# Side chains at the interface of a minibinder and a kinase-like protein

The target is a kinase-like protein.

Target sequence: MPPTLHLPVGLPGSGKTTLARQLEQEHAALRLSPDEWMLPLFGAGDVDGKRDVLERQLLWGVAARALSLGVSVVLDYGLWSREERALYRERVRTLGVRAELHVLDVPLDELWRRLEERNRNLPPDTFPVTRAELEEWDGWFQRPDAAELAQWAELR

Starting binder sequence: SFREAARKFFEETEEELKEKFPDLSDEEIDEQLAIFFNNLLSAAETGDFDQFRDNFKRFLKKIFDLSDEEAEEIADIFFDIAEKYGLFEEARR

This is the structural model for those sequences.
């Protein structure tokens, strides 16, 4: 099978990580999940700029090497920004490998219901999410439009 | 703490790899450390370490074009040093 870069896209609560783990198993892929790095390495309060460097530099080096040698990769990153998705689209073109964007566009009220339940039963390394934070993140999410989806379809 | 164990693990593993595998570049060592750490945290999240070593060796062979013997030797270095600093115990907390 040709190596493929898989890019699940969604807000917290969308099922992004569940999908990312399914893709990992299905393709024997390397799943890169910088969210799991942030608390152990950088502490709860230090995410400014360090996540971008980790994702765009160190982990991309790993991903590019893996893809070039026939190993599929899942970027469990969120990918809310059109500019960020365009960066990875260009990187995939440069490598000459396949890519698939997997959009999980869940309505805000359903996301809140899911996160409200999670907040009542938090895992050890998880912070509670407020409704106001989710609304802010929803406003940041630059959902792919038809033109962007067509560009991703060319890389399938 | 996990951060303190990880720091010691990174430093000693880097030194050992440079000594025993001088043909590995700094970038290759950093990437091997990143794969190990990424997979460690993923295993710790689920509590399932059953395939962690075998998956790490598979990525070493495929991503760094290493022989079975080379991948086993490098995995021994990573796992011995991780055990030395209690990294697995800290990751499980």
């Amino acid at each position: 099978m040709p190596p493929t870069l898989h890019l699940p896209v969604g807000l917290p609560g969308s099922g992004k990580t569940t999908l990312a783990r399914q893709l990992e198993q299905e393709h024997a892929a390397l799943r890169l999940s910088p969210d799991e790095w942030m608390l152990p390495l950088f502490g709860a309060g230090d995410v400014d700029g360090k996540r971008d460097v980790l994702e765009r530099q160190l982990l991309w080096g790993v991903a590019a090497r893996a893809l070039s040698l026939g190993v599929s990769v899942v970027l469990d990153y969120g990918l809310w920004s059109r500019e960020e998705r365009a960066l990875y689209r260009e990187r995939v073109r440069t490598l000459g490998v396949r890519a698939e964007l997997h959009v999980l566009d869940v309505p805000l009220d359903e996301l809140w219901r899911r996160l409200e339940e999670r907040n009542r039963n938090l895992p050890p390394d998880t912070f509670p999410v407020t409704r106001a934070e989710l609304e802010e993140w929803d406003g940041w999410f630059q959902r792919p439009d038809a033109a962007e989806l067509a560009q991703w379809a060319e890389l399938r | 703490s996990f951060r303190e164990a990880a720091r010691k693990f990174f430093e000693e593993t880097e030194e050992e790899l440079k000594e025993k595998f001088p043909d590995l570049s700094d970038e290759e060592i950093d990437e091997q450390l990143a794969i190990f750490f990424n997979n460690l945290l993923s295993a710790a999240e689920t509590g399932d370490f059953d395939q962690f070593r075998d998956n790490f060796k598979r990525f070493l062979k495929k991503i760094f074009d290493l022989s079975d013997e080379e991948a086993e030797e490098i995995a021994d270095i990573f796992f011995d040093i991780a055990e030395k600093y209690g990294l697995f115990e800290e990751a499980r907390r």

Every structure and every effect on binding described here is a computational prediction, not a measurement.

## The second and third helices

The first step substitutes I to V at binder position 63, which I would call a loser for predicted binding. This third-helix residue lies against target R65 and A66, as valine still does, so the shorter side chain may simply fill the site less well. The starting design remains the parent, the best design so far and the basis for the next step.

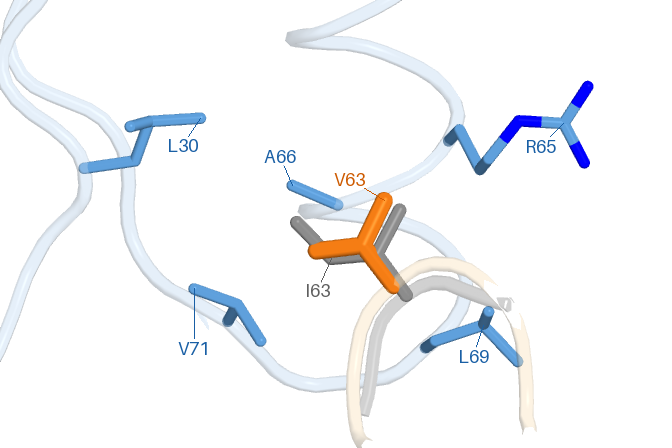
I to V at position 63 near target R65, A66 and V71, with the old side chain gray, the new one orange and the target's residues blue. Here and below, any dashes link polar atoms that lie close in one sampled model; a bond that most other predictions lack is treated as absent in the text.

The next step combines F to Y at position 2, E to K at 31, F to Y at 37 and K to M at 62. Predicted affinity turns out far lower, and the parent stays. The variant cannot be placed reliably on the target. In the parent, E31 forms a salt bridge with target R65, which lysine would be expected to repel, but no single substitution can be blamed.

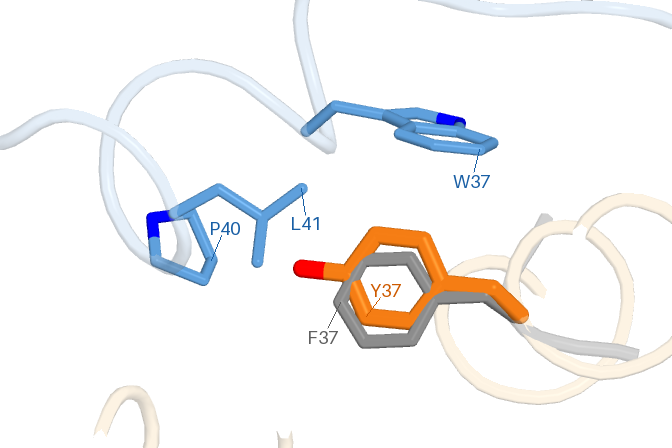
F to Y at position 37, overlaid on the parent's pose, with target W37, P40 and L41.

A variant with D to I at position 30, F to L at 37, E to H at 45 and F to I at 59 is predicted to bind far more weakly than the parent, and is dropped. Its position on the target is uncertain. It shrinks the side chains covering target W37 and L41 (from position 37) and A29, L30 and V71 (from 59), and removes the acid paired with target R21. Any of these could contribute.

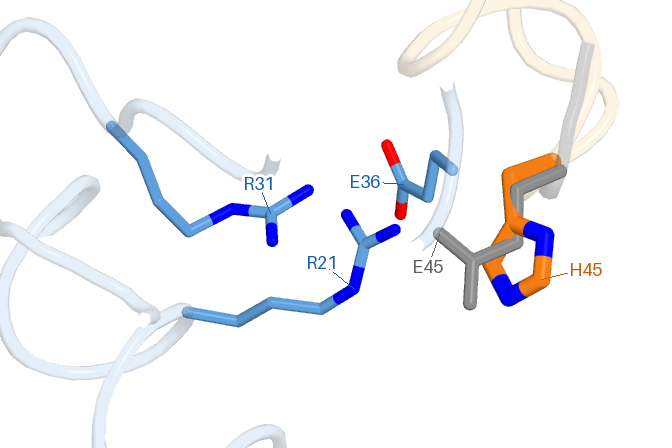
E to H at position 45, overlaid on the parent's pose, with target R21, R31 and E36.

With I to F at position 35, N to L at 38, L to M at 41 and I to D at 63, predicted binding falls sharply, and the parent is kept. Again no dependable pose emerges. Leucine cannot reproduce the hydrogen bonds from binder N38 to the backbone of target R31 and S33, and aspartate puts a charge beside target A66. Both are plausible, untested causes.

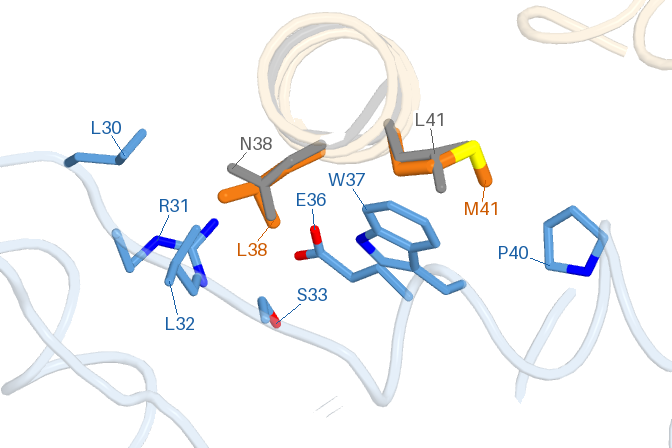
N to L at position 38 and L to M at 41, overlaid on the parent's pose, with target R31, S33, E36 and W37.

## The first helix and target P40

I would count F to V at position 2 a loser for predicted binding, so it is not kept. The phenylalanine rests on the ring of target P40, whereas the valine variant has no trustworthy pose. A short, branched side chain may fail to reach the proline.

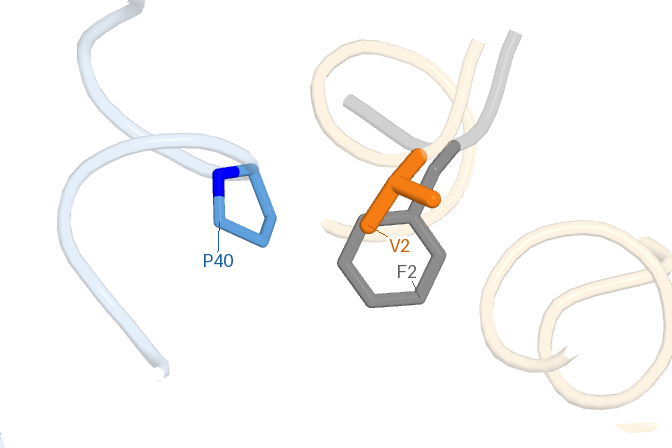
F to V at position 2, with target P40.

Computed affinity following F to M at position 2 turns out far higher, and this variant becomes the parent. Methionine keeps the contact with target P40, while binder R3 loses its hydrogen bond to the backbone of target L41. The contacts do not explain so large a gain, although a long, flexible chain may fit the proline better than either a rigid ring or valine.

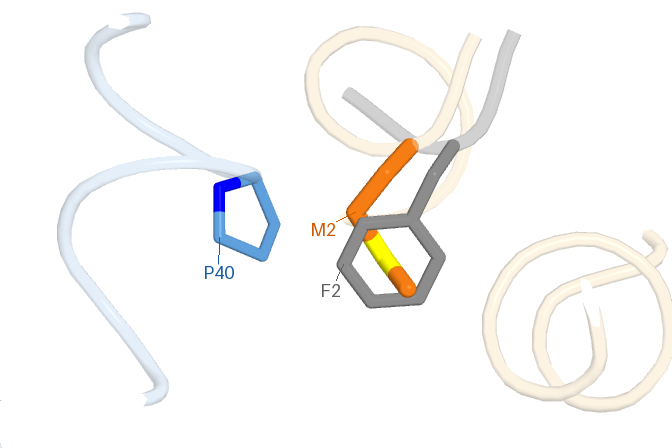
F to M at position 2, with target P40.

## Around target R65 and V71

The variant with I to L at position 63, set against the parent, is a stronger predicted binder and takes its place. Isoleucine here touches target R65, A66 and V71. Leucine also reaches target L69, and its backbone hydrogen-bonds to R65, although binder I35 loses target L30 and binder F59 loses A29 and V71. Taken with the valine result, this suggests that the site rewards aliphatic bulk farther from the backbone.

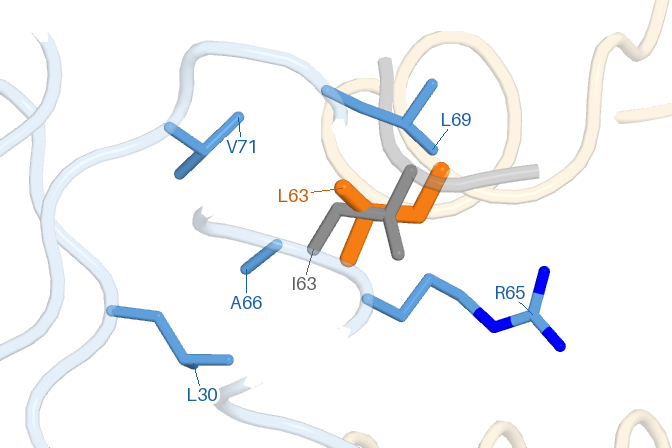
I to L at position 63, with target R65, A66, L69 and V71.

With E to Q at position 31 in place, modelled binding falls, and the parent stands. Glutamine stays against target V62 and hydrogen-bonds to R65 and the backbone of G61, but gives up the salt bridge to R65. In this parent, the neutral bonds apparently do not make up for the charge pair.

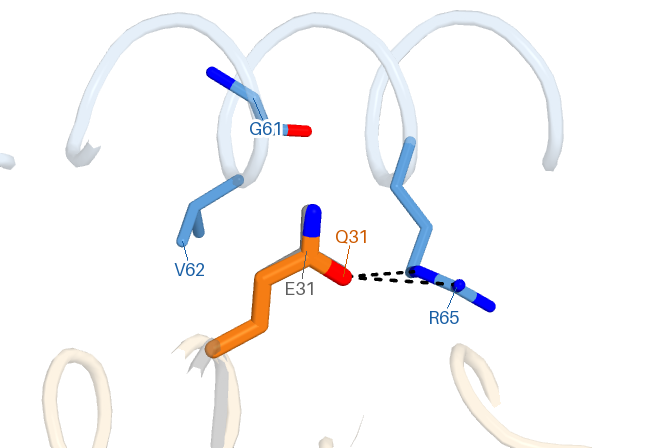
E to Q at position 31, with target G61, V62 and R65.

I would call K to E at position 62 a heavy loser in the predictions, and it is discarded. Both residues lie against target V71, but binder L63 now loses target L69. Glutamate's shorter hydrocarbon stem may suit this nonpolar edge less well, though the contacts hardly account for the size of the effect.

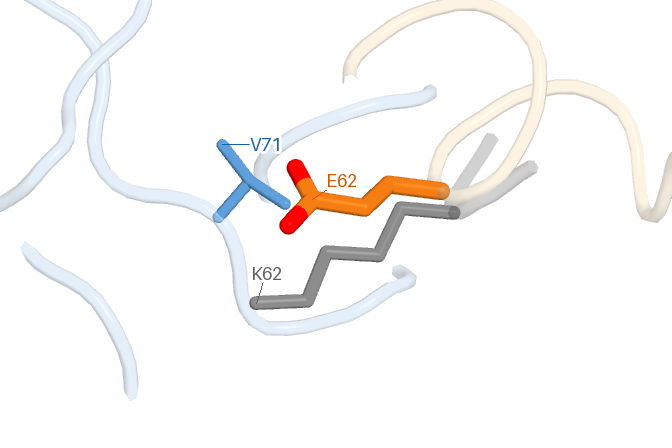
K to E at position 62, with target V71.

After E to L at position 31, F to W at 59, K to L at 62 and L to Y at 63, predicted affinity is far lower, leaving the parent unchanged. The salt bridge to target R65 disappears, and binder L62 only grazes target V71. Binder W59 trades target L30 for A66 and L69, while Y63 hydrogen-bonds to R65 but leaves A66 and V71. Binder N38 also gains a bond to target W37 and loses L32 and S33, suggesting that the larger rings may shift the whole interface.

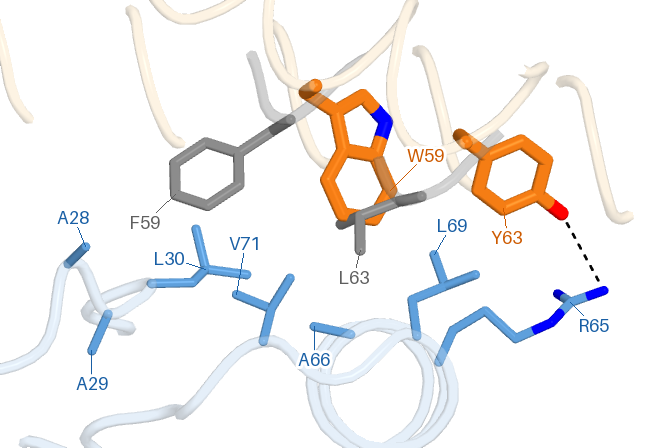
L to Y at position 63 and F to W at 59, with target L30, R65, A66, L69 and V71.

## The middle of the second helix

The variant with N to W at position 39 is modelled as a far weaker binder than the parent and is set aside. Asparagine only brushes target L30, and tryptophan makes full contact with it. However, binder N38 loses target L32 and its bond to the S33 backbone, and binder S42 loses its bond to target R21. The large ring probably displaces more useful neighbours.

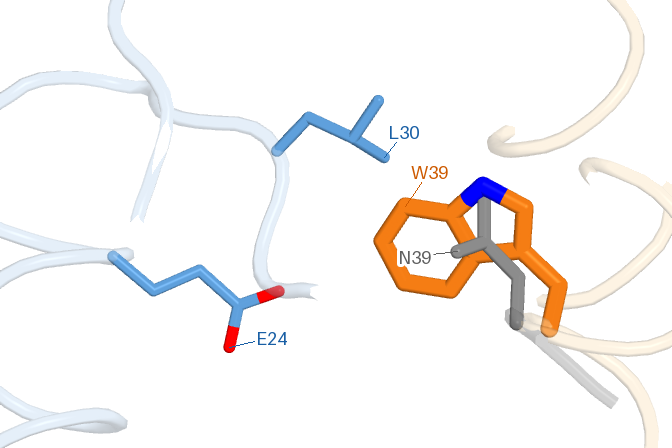
N to W at position 39, with target E24 and L30.

With F to N at position 37, L to Y at 41, S to Y at 42 and R to I at 58, predicted binding drops steeply, and the parent remains. No convincing pose is found. The set removes an aromatic partner of target W37, enlarges the leucine beside target E36 and the serine bonded to R21 and R31, and forfeits a bond to the backbone of target A28. These effects cannot be separated.

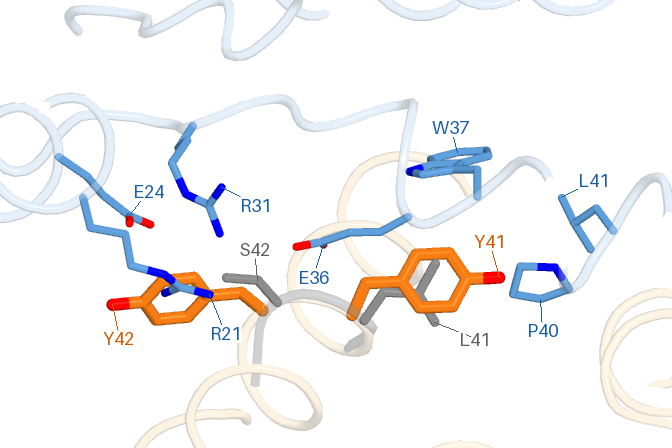
S to Y at position 42 and L to Y at 41, overlaid on the parent's pose, with target R21, R31, E36 and W37.

The next step joins R to Q at position 3, E to Q at 31, N to Q at 38 and N to L at 39. I would call it a winner for predicted binding, and all four substitutions are carried forward. Binder Q38 lies along target R31 to S33, keeps the S33 backbone bond, and exchanges the R31 backbone bond for bonds to E36 and W37. Binder Q3 restores the bond to the backbone of target L41, Q31 again bonds to G61 and R65, and L39 has no lasting contact. Binder F59 regains target V71, while S42 loses its bond to R21. The longer reach of Q38 is an attractive explanation, but it is not isolated, and Q31 alone was unfavorable.

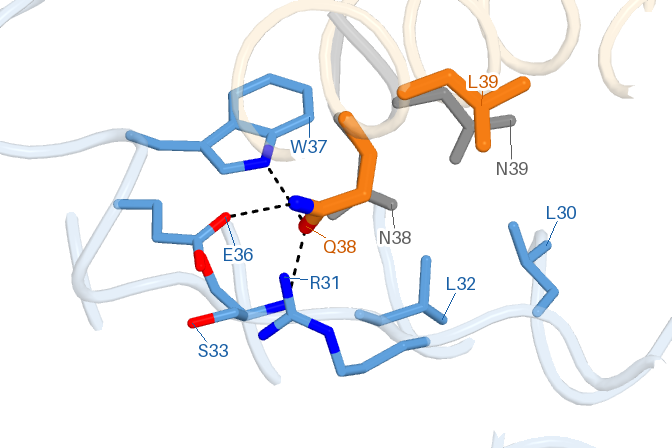
N to Q at position 38 and N to L at 39, with target L30, R31, S33, E36 and W37.

## The flanks of the interface

Predicted affinity following D to K at position 30, S to T at 42, E to Q at 45 and R to A at 58 is essentially unchanged, so the parent is retained. Position 30 still only skims target L58, threonine preserves the bond to target R31, and glutamine bonds to R21 and touches E36. Alanine loses the bond to the target A28 backbone, while binder K62 gains one to the L69 backbone and Q38 and F59 shed some packing. The positions may be tolerant, or the changes may cancel.

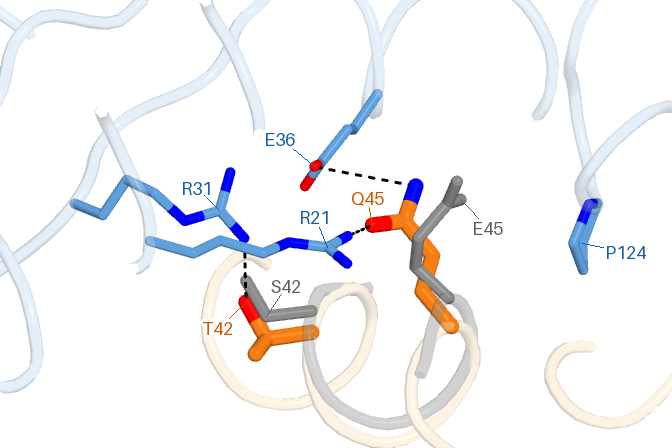
E to Q at position 45 and S to T at 42, with target R21, R31 and E36.

A variant with S to T at position 42, E to Q at 45, D to E at 54 and R to Q at 93 is computed to bind about as well as the parent, which stays. Threonine again bonds to target R31, and position 45 moves from target R21 to E36. Position 54 remains clear of the target, and 93 stays at the fringe of target D125. A charge at 45 thus appears dispensable.

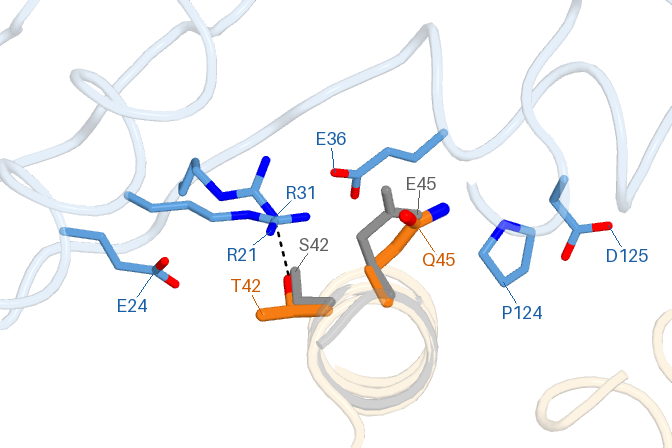
E to Q at position 45 and S to T at 42, with target R21, R31 and E36.

With F to Y at position 37, now on its own, predicted binding falls, and phenylalanine is kept. Both rings lie against target W37 and L41. The added hydroxyl finds no hydrogen-bond partner on the target, so it may be costly to hold against this nonpolar patch.

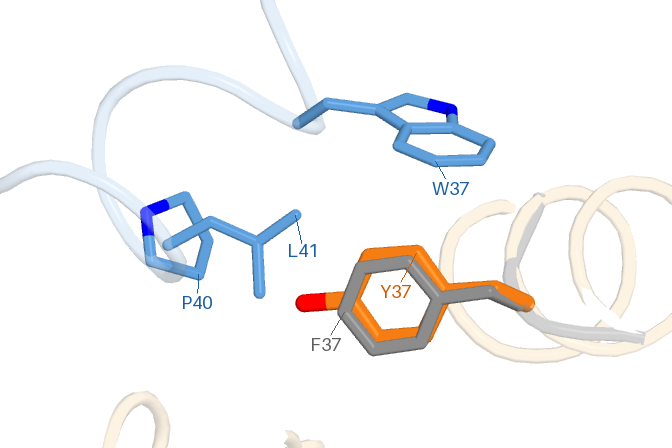
F to Y at position 37, with target W37, P40 and L41.

I would call E to D at position 28 neutral for predicted binding, and the parent stands. Both acids form a salt bridge from the second helix to target R65, whose flexible side chain can presumably accommodate either length.

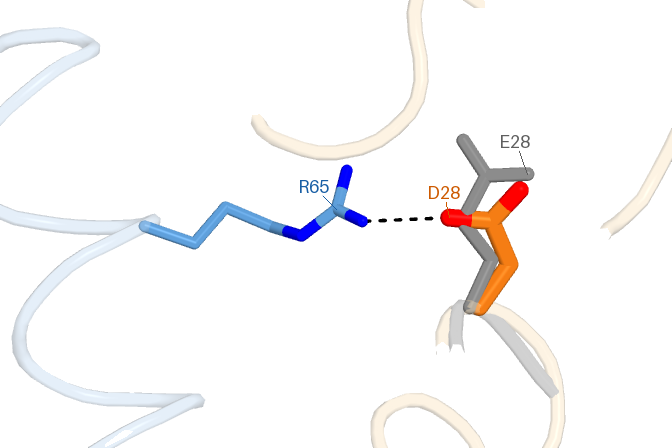
E to D at position 28, with target R65.

## The interface as a whole

The best design carries M2, Q3, Q31, Q38, L39 and L63. It is predicted to bind far better than the starting design, with a confidently modelled interface.

Final binder sequence: SMQEAARKFFEETEEELKEKFPDLSDEEIDQQLAIFFQLLLSAAETGDFDQFRDNFKRFLKKLFDLSDEEAEEIADIFFDIAEKYGLFEEARR

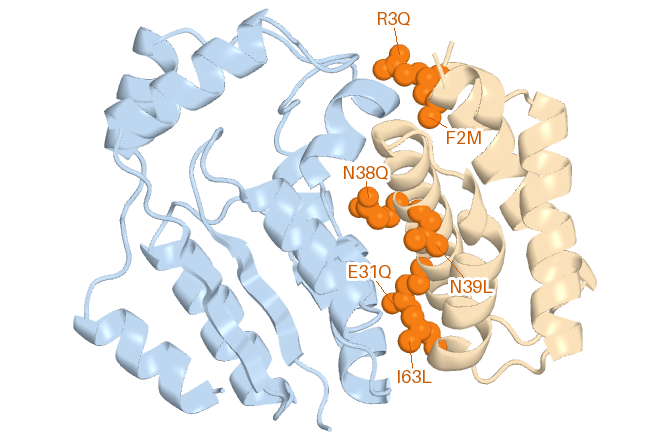
The final complex, with the target pale blue, the binder pale orange and the side chains that differ from the start as orange spheres.

The predictions favor nonpolar side chains of particular shapes: methionine at binder position 2 against target P40, phenylalanine at 37 against target W37 and L41, and leucine at 63 among target R65, A66, L69 and V71. Binder A34, I35, L41, F59 and F64 complete this surface, though none is tested singly.

Among polar residues, the favored design has glutamine at 38, bonded to target S33, E36 and W37, and glutamines at 3 and 31, all supported only as a group with L39. Target R65 accepts either acid at 28, and in the one isolated comparison prefers glutamate to glutamine at 31. Serine or threonine serves at 42 for the bond to target R31, while 30, 45, 54, 58 and 93 appear more permissive.

The predictions argue against valine at 2 or 63, tyrosine at 37, glutamate in place of the lysine at 62, and tryptophan at 39, where a new contact comes at the expense of the neighbouring hydrogen bonds.